Interviewer: The target is ferrochelatase from Enterobacterales: MVYSRRQQQALAARLPDTPVALGMSYGSPSLASAVDDLLAQGVEHIVVLPLYPQYSCSTVAAVWDELARILAKKRAIPGISFIRDYAEHPDYIHALAASVRASFAVHGEPDLLLLSYHGIPQRYANQGDDYPQRCRDTTRELVSALGLPPERGDDDFPVALWPGTLG

The starting minibinder is: MKKKRVLLYFPYIGSPEELEKKAEEYKKELEKEPYVKSVEVKYLTAEELLEAFVDEIKTDPRFQ

Here is the predicted structure of the unmutated complex.
């Protein structure tokens, strides 16, 4: 995880007054080590931001399960705010728009923007996991933030989803 | 018919090895389509995501 640690170090430099730690639900650095590092710094409240913006029982829930196992062993429990889903959060959407516009500035505006979300097993979607709809919600908000018109049927609409991503 | 310049964008933060493999595979598949002129690839970075939340992290009780 060498370059994941470089990402954590870059983020810490942008937030010098706020302790930041990277924790993995498996592998290194572990979520347990991240919690221990924050507590050693004297924090009394931890905000958990999963790196998957759209909730799925196969991704975000795995982080929750590991965190619960870690905290069950602690006597002095910090306050916890767990961010379950930020698919439509304005700050997330603005980050996406800025990221996309940065590419426009370097390579020119594309004729088509294809969005490829993380795939989930279809059985989870069939069991009522709302992940596909949350991805469509993100897409809708991004299209609006980019100043593009709402989707209009089968014409040359400039934004589409990569096939098979959501199902 | 005018071919299209395509931006393939990944709006989440995944494993770098997994994403690079998917992006290369998807780009090759797209380049076979008759309507495609070129394909560029971009990913959301953790830095971009967290930077957008900086003010919210410092002020919102849910982030404190």
């Amino acid at each position: 995880m060498v370059y994941s640690r470089r990402q954590q170090q870059a983020l810490a430099a942008r937030l010098p007054d706020t302790p930041v730690a990277l924790g993995m639900s498996y592998g290194s650095p572990s979520l347990a080590s991240a919690v221990d590092d924050l507590l050693a710094q004297g924090v009394e409240h931890i905000v958990v931001l999963p790196l998957y913006p759209q909730y799925s029982c196969s991704t975000v829930a795995a982080v929750w399960d590991e965190l619960a196992r870690i905290l069950a062993k602690k006597r002095a429990i910090p306050g916890i705010s767990f961010i379950r889903d930020y698919a439509e959060h304005p700050d997330y959407i603005h980050a996406l728009a800025a990221s996309v516009r940065a590419s426009f500035a370097v390579h020119g505006e594309p004729d088509l923007l294809l969005l490829s979300y993380h795939g989930i097993p279809q059985r989870y979607a069939n069991q009522g996991d709302d992940y596909p709809q949350r991805c469509r919600d993100t897409t809708r908000e991004l299209v609006s933030a980019l100043g593009l018109p709402p989707e209009r049927g089968d014409d040359d609409f400039p934004v589409a989803l990569w096939p098979g991503t959501l199902g | 018919m005018k071919k299209k310049r395509v931006l393939l964008y990944f709006p989440y933060i995944g494993s770098p090895e997994e994403l690079e493999k998917k992006a290369e595979e998807y780009k090759k598949e797209l380049e076979k389509e008759p309507y495609v002129k070129s394909v560029e690839v971009k990913y959301l970075t953790a830095e971009e995501l967290l930077e957008a939340f900086v003010d919210e992290i410092k002020t919102d009780p849910r982030f404190q």

Designer: Every structure and every effect on binding here is a computed prediction, not a measurement.

Interviewer: Binder Phe53 touches target Tyr86, His89, Asp91 and Tyr92. What happens to binding with leucine in place of Phe53?

Designer: Predicted binding stays put, so the start remains our reference, the best design so far. Leucine meets target Leu49 and Tyr86, while binder Glu56 loses its hydrogen bond to target His89. The aromatic ring seems dispensable.

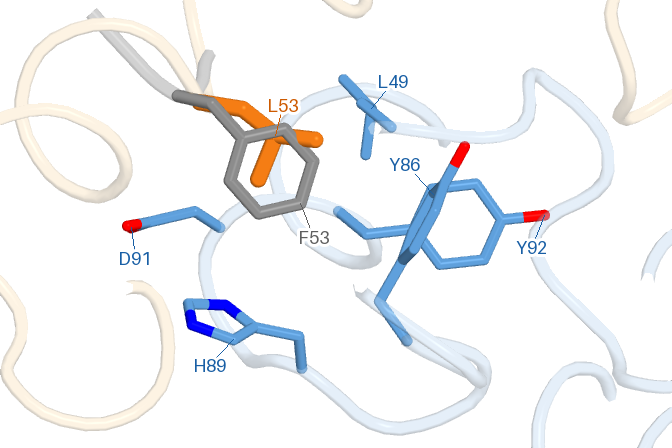
Leucine (orange) in place of Phe53 (gray), with target Leu49, Tyr86, His89, Asp91 and Tyr92 in blue. Throughout, dashed lines are the polar contacts of just the one model drawn; some don't hold up in repeat predictions, and the text doesn't count them.

Interviewer: Binder Tyr9 lies among target Leu96, Val100 and Leu115 and hydrogen-bonds to Ser99; binder Ile13 and Tyr26 touch target Leu51 and Trp162, respectively. Is phenylalanine in place of Tyr9, with alanine in place of Ile13 and isoleucine in place of Tyr26, likely to harm binding?

Designer: No, it is predicted to be neutral, and the reference stands. Phe9 keeps the hydrophobic contacts, binder Lys42 takes over bonding to target Ser99, and Ala13 adds a backbone hydrogen bond to target Leu51. Gains may balance losses.

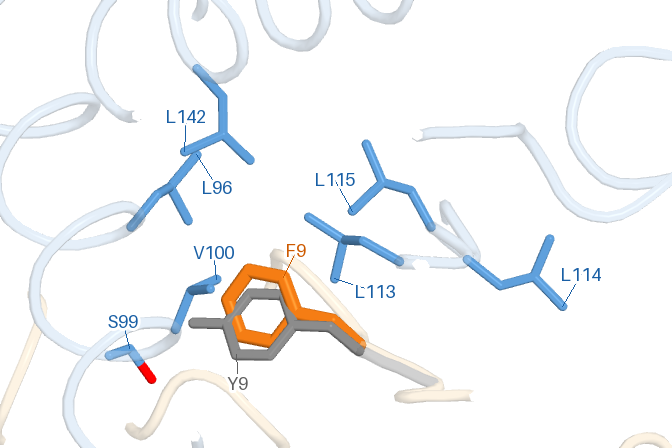
Phenylalanine in place of Tyr9, near target Leu96, Ser99, Val100 and Leu115.

Interviewer: Binder Gly14 has no lasting contact, and Glu40 touches target His107. Could leucine in place of Gly14 and threonine in place of Glu40 weaken the interaction?

Designer: Unlikely; it is expected to stay similar, and neither is kept. Leu14 finds no steady partner and Thr40 still meets target His107, which may be why.

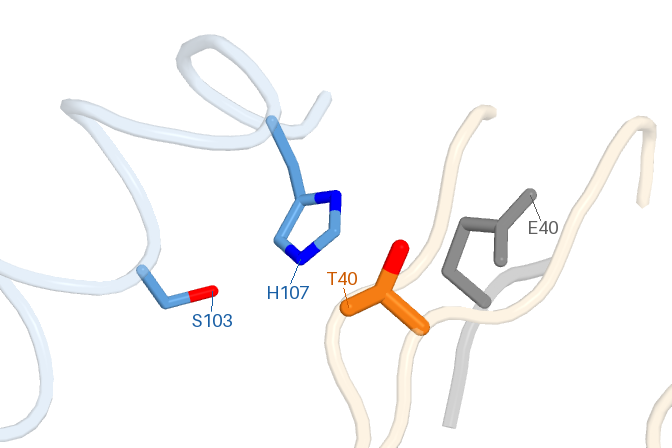
Threonine in place of Glu40, near target Ser103 and His107.

Interviewer: Binder Pro11 touches target Leu96 and Tyr117, its backbone bonding to Tyr92; binder Ala52 touches target Asp91. Which way does affinity move with isoleucine in place of Pro11 and proline in place of Ala52?

Designer: Essentially nowhere in the prediction, so the reference holds. Both keep their packing partners, and Ile11 trades the bond to target Tyr92 for a backbone bond to Ser116, perhaps an even exchange.

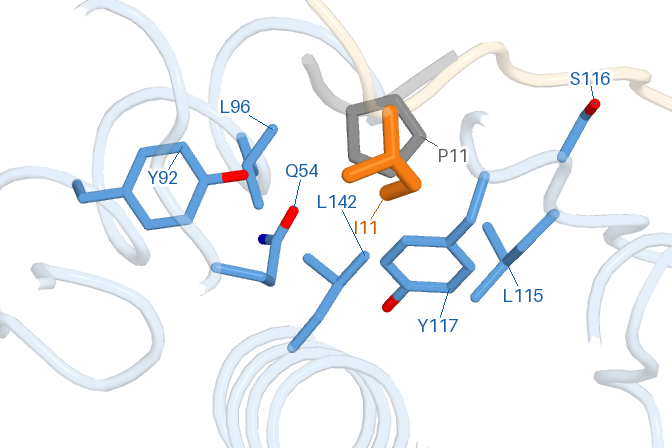
Isoleucine in place of Pro11, near target Tyr92, Leu96, Ser116 and Tyr117.

Interviewer: Binder Lys22 and Lys58 only graze target His118 and Leu15, respectively. Evaluate arginine in place of Lys22 and phenylalanine in place of Lys58, with threonine in place of Glu40 beside target His107.

Designer: Predicted affinity increases, making this the reference. Phe58 reaches target Thr18 and binder Ile57 meets target Val47; Thr40 keeps its neighbour, and Arg22 has no steady partner. The added nonpolar contact may help, but no substitution is isolated.

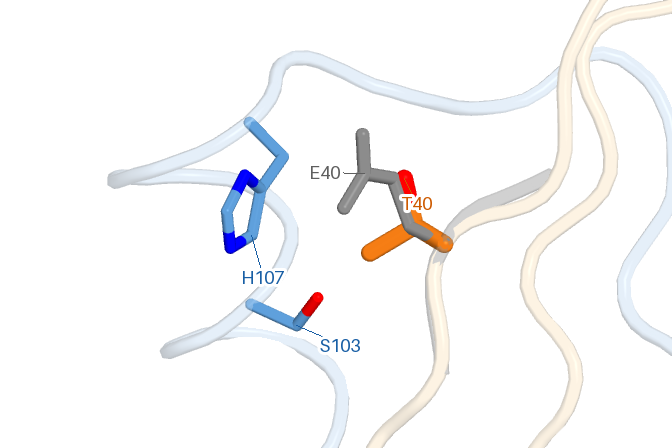
Threonine in place of Glu40, beside target Ser103 and His107.

Interviewer: Binder Tyr26 rests against target Trp162, and Phe53 against target Tyr86, His89 and Tyr92. How does a variant with glutamate in place of Tyr26 and leucine in place of Phe53 rank?

Designer: Above the reference in predicted binding, so both carry forward. Glu26 stays against target Trp162 and hydrogen-bonds to Ser116; Leu53 touches target Tyr86 and Asp91. Leucine alone was neutral earlier, which points to the new bond, though the background differs.

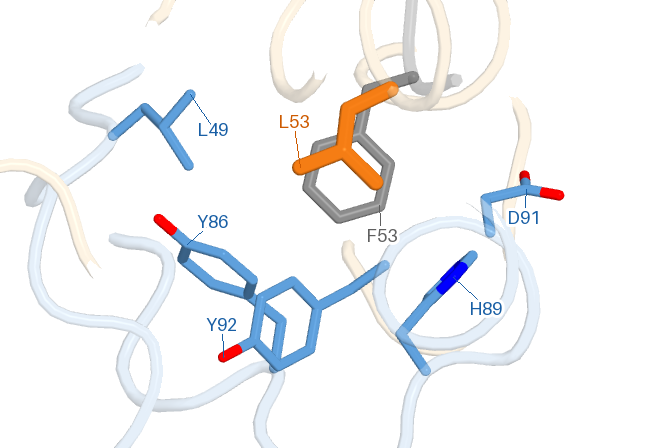
Leucine in place of Phe53, near target Tyr86, His89, Asp91 and Tyr92.

Interviewer: Binder Tyr9 sits among target Leu96, Val100 and Leu115, and Ala52 by target Asp91. What happens with lysine in place of Tyr9 and valine in place of Ala52?

Designer: Predicted binding decreases sharply, and both are dropped. Lys9 keeps the hydrogen bonds but loses target Leu96. Val52 still touches target Asp91, while binder Leu53 no longer does. A charge among hydrophobic residues is probably costly, though valine may contribute.

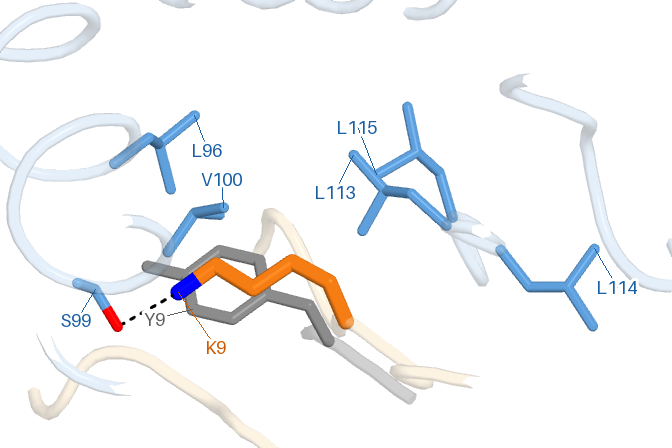
Lysine in place of Tyr9, near target Leu96, Ser99, Val100 and Leu115.

Interviewer: Next to binder Tyr9, Leu8 touches target Leu114; binder Glu56 lies near the like-charged target Asp91. Are lysine in place of Leu8, arginine in place of Tyr9 and leucine in place of Glu56 likely to be harmful?

Designer: Yes, the predicted harm is large, and the reference stays. The binder cannot be placed reliably, so its contacts are unknown. Two positive charges plausibly disrupt the strand's hydrophobic fit.

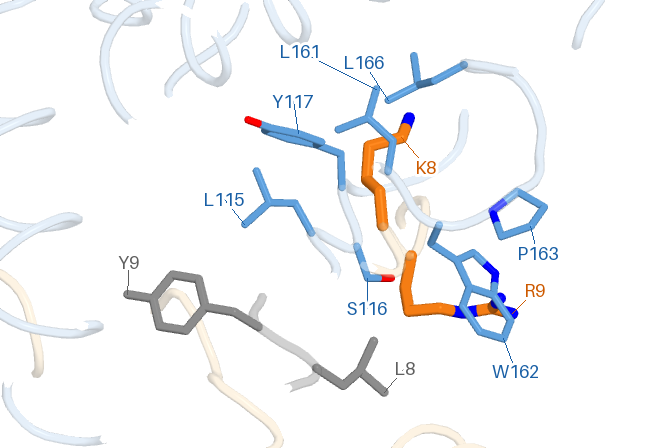
Arginine in place of Tyr9 and lysine in place of Leu8, overlaid on the earlier design's pose near target Leu115, Ser116 and Trp162.

Interviewer: Binder Leu49 touches target Tyr86 and Tyr92, and Ala52 touches target Asp91. Could isoleucine in place of Leu49 and valine in place of Ala52 weaken the interaction?

Designer: Yes, they are predicted to weaken it, and neither is kept. Ile49 loses target Tyr86; Val52 keeps target Asp91, which binder Leu53 again loses. Both new side chains branch near the backbone, which may suit this helix poorly.

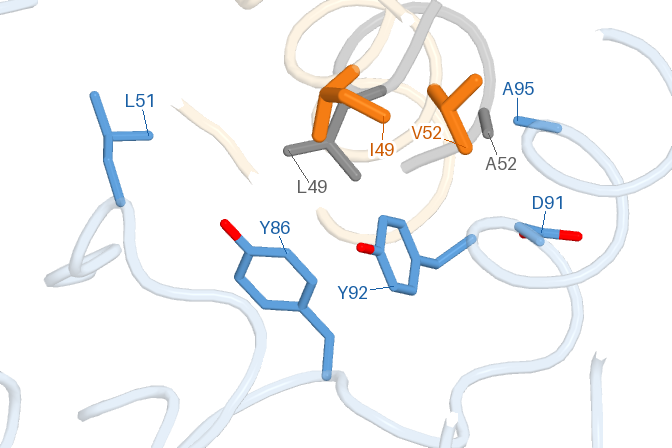
Isoleucine in place of binder Leu49 and valine in place of Ala52, near target Tyr86, Asp91 and Tyr92.

Interviewer: Binder Phe63 lies against target Ile83, Tyr86 and His89. Which way does affinity move with leucine in place of Phe63?

Designer: Computed affinity stays put, as does the reference. Leucine reaches the same residues, so a sizeable hydrophobic side chain seems sufficient.

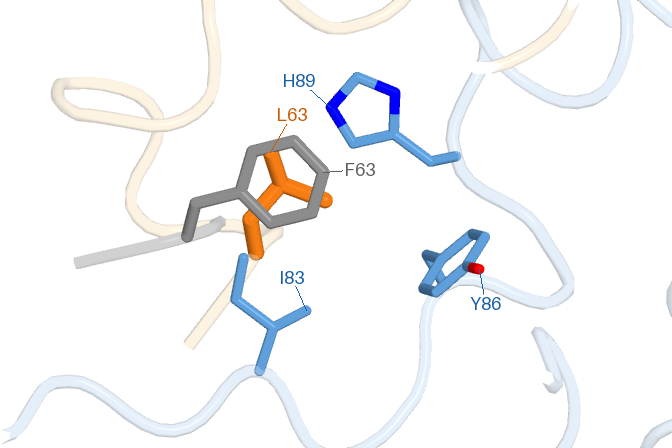
Leucine in place of Phe63, near target Ile83, Tyr86 and His89.

Interviewer: Binder Leu7 contacts target Ser103, Phe104, Pro110 and Leu113. Evaluate glutamine in place of Leu7.

Designer: There is no discernible effect on predicted affinity, and it isn't adopted. Glutamine preserves the backbone pairing and most packing, and its hydrogen bond to target Ser103 may compensate for its polarity.

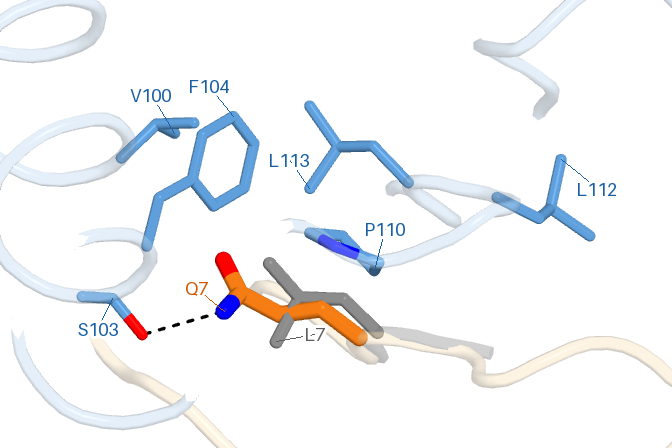
Glutamine in place of Leu7, near target Ser103, Phe104, Pro110 and Leu113.

Interviewer: Binder Tyr12 touches target Tyr52, Tyr117 and His118. Where does serine in place of Tyr12 rank?

Designer: Level with the reference in modelled binding, so tyrosine stays. Serine only brushes the target, but binder Arg22 gains contact with target His118 and a bond to the Ser116 backbone, possibly compensating.

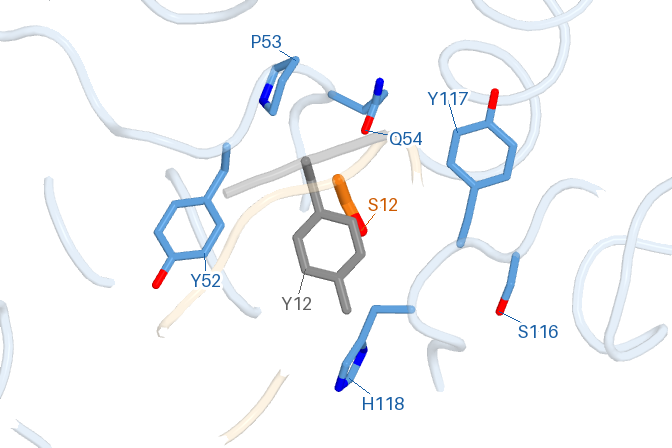
Serine in place of Tyr12, near target Tyr52, Tyr117 and His118.

Interviewer: Binder Phe10 rests on target Ser116. What happens with tyrosine in place of Phe10?

Designer: Predicted binding holds steady, and the reference is unchanged. Tyrosine keeps that contact, and binder Glu26 gains a hydrogen bond to target Trp162. The hydroxyl apparently adds little.

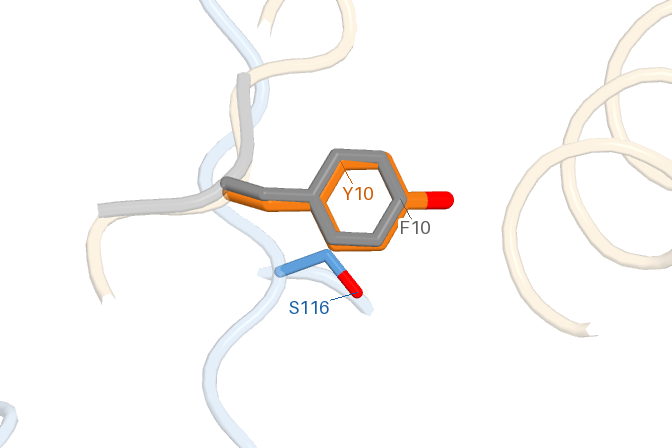
Tyrosine in place of Phe10, beside target Ser116.

Interviewer: Binder Glu48 hydrogen-bonds to target Ser99, and Val54 touches target Leu11 and Leu15. Are glutamine in place of Glu48 and glycine in place of Val54 likely to be harmful?

Designer: No, the pair is predicted to be neutral, and the reference stands. Gln48 has no lasting contact, while Gly54 gives up both leucines and forms a backbone bond to target Asp91. New contacts elsewhere, including binder Leu44 with target Tyr92, may offset the losses.

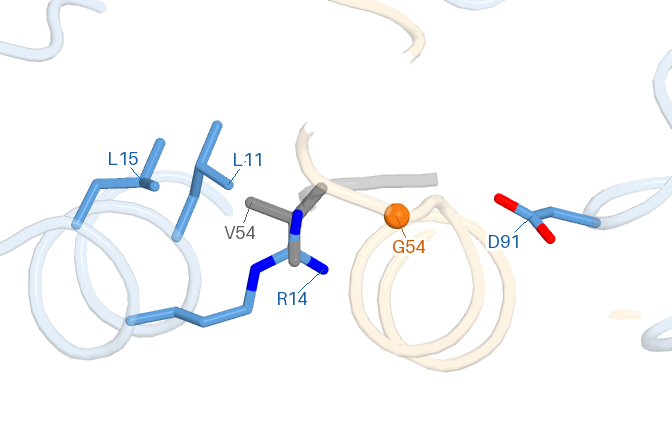
Glycine in place of Val54, near target Leu11, Arg14, Leu15 and Asp91.

Interviewer: Could glutamine in place of Glu48 alone, altering that partner of target Ser99, weaken the interaction?

Designer: Unlikely; it is predicted to strengthen it, and this becomes the reference. Gln48 makes no steady contact, so the site itself doesn't explain the gain. Elsewhere, binder Gly14 forms a backbone bond with target Leu51, which binder Ala46 now touches too, suggesting the binder settles differently. By comparison, Gly54 apparently cancels this benefit.

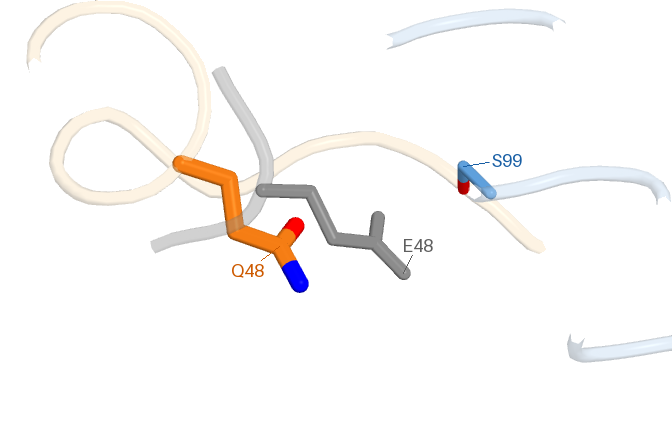
Glutamine in place of Glu48, with target Ser99.

Interviewer: Binder Pro11 contacts target Tyr92, Leu96, Leu115 and Tyr117; binder Leu30, target Leu114 and Trp162; binder Phe63, target Ile83, Tyr86 and His89. Which way does affinity move with alanine in place of Pro11, valine in place of Leu30 and alanine in place of Phe63?

Designer: Steeply downward in the prediction, so none is kept. Val30 retains its partners, but Ala63 loses its hold, and Ala11 loses target Tyr92, Leu96 and Leu115 while bonding to the Ser116 backbone. The backbone bonds to target Leu51 also vanish. Lost hydrophobic bulk is a likely cause, though no single substitution can be blamed.

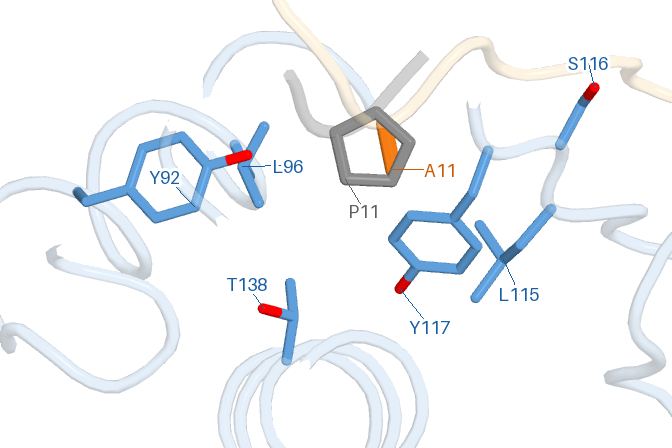
Alanine in place of Pro11, near target Tyr92, Leu96, Leu115 and Tyr117.

Interviewer: Which design is best overall?

Designer: The one carrying Arg22, Glu26, Thr40, Gln48, Leu53 and Phe58, predicted to bind far better than the start: MKKKRVLLYFPYIGSPEELEKRAEEEKKELEKEPYVKSVTVKYLTAEQLLEALVDEIFTDPRFQ

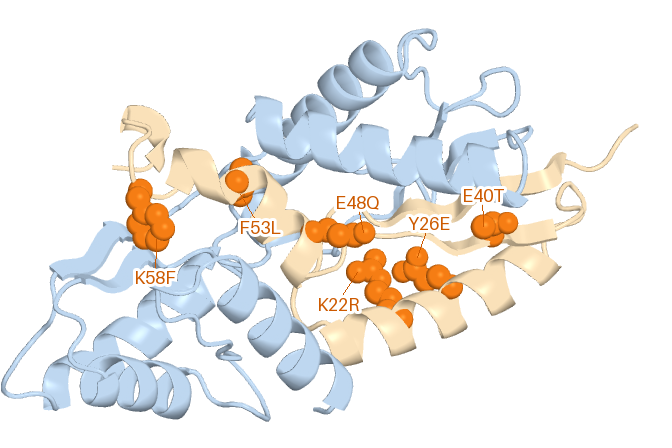
The final complex, with the target pale blue, the binder pale orange and side chains that differ from the start as orange spheres.

Interviewer: What does this target want from a binder?

Designer: The predictions favor a strand, binder residues 5 to 9, paired by its backbone with target Asp111 to Ser116, with an aromatic ring at position 9 against target Leu96, Val100 and Leu115. They also favor leucine at binder position 49 and sizeable hydrophobic side chains at 53 and 63, all around target Tyr86, plus proline or isoleucine at 11 and valine at 54.

Glutamine is favored over glutamate at binder position 48. Glu26 beside target Ser116 and Phe58 beside target Thr18 look useful, though each arrives with other substitutions. The combinations to avoid put positive charge at binder positions 8 and 9, put beta-branched residues at 49 and 52, or shrink 11, 30 and 63 together.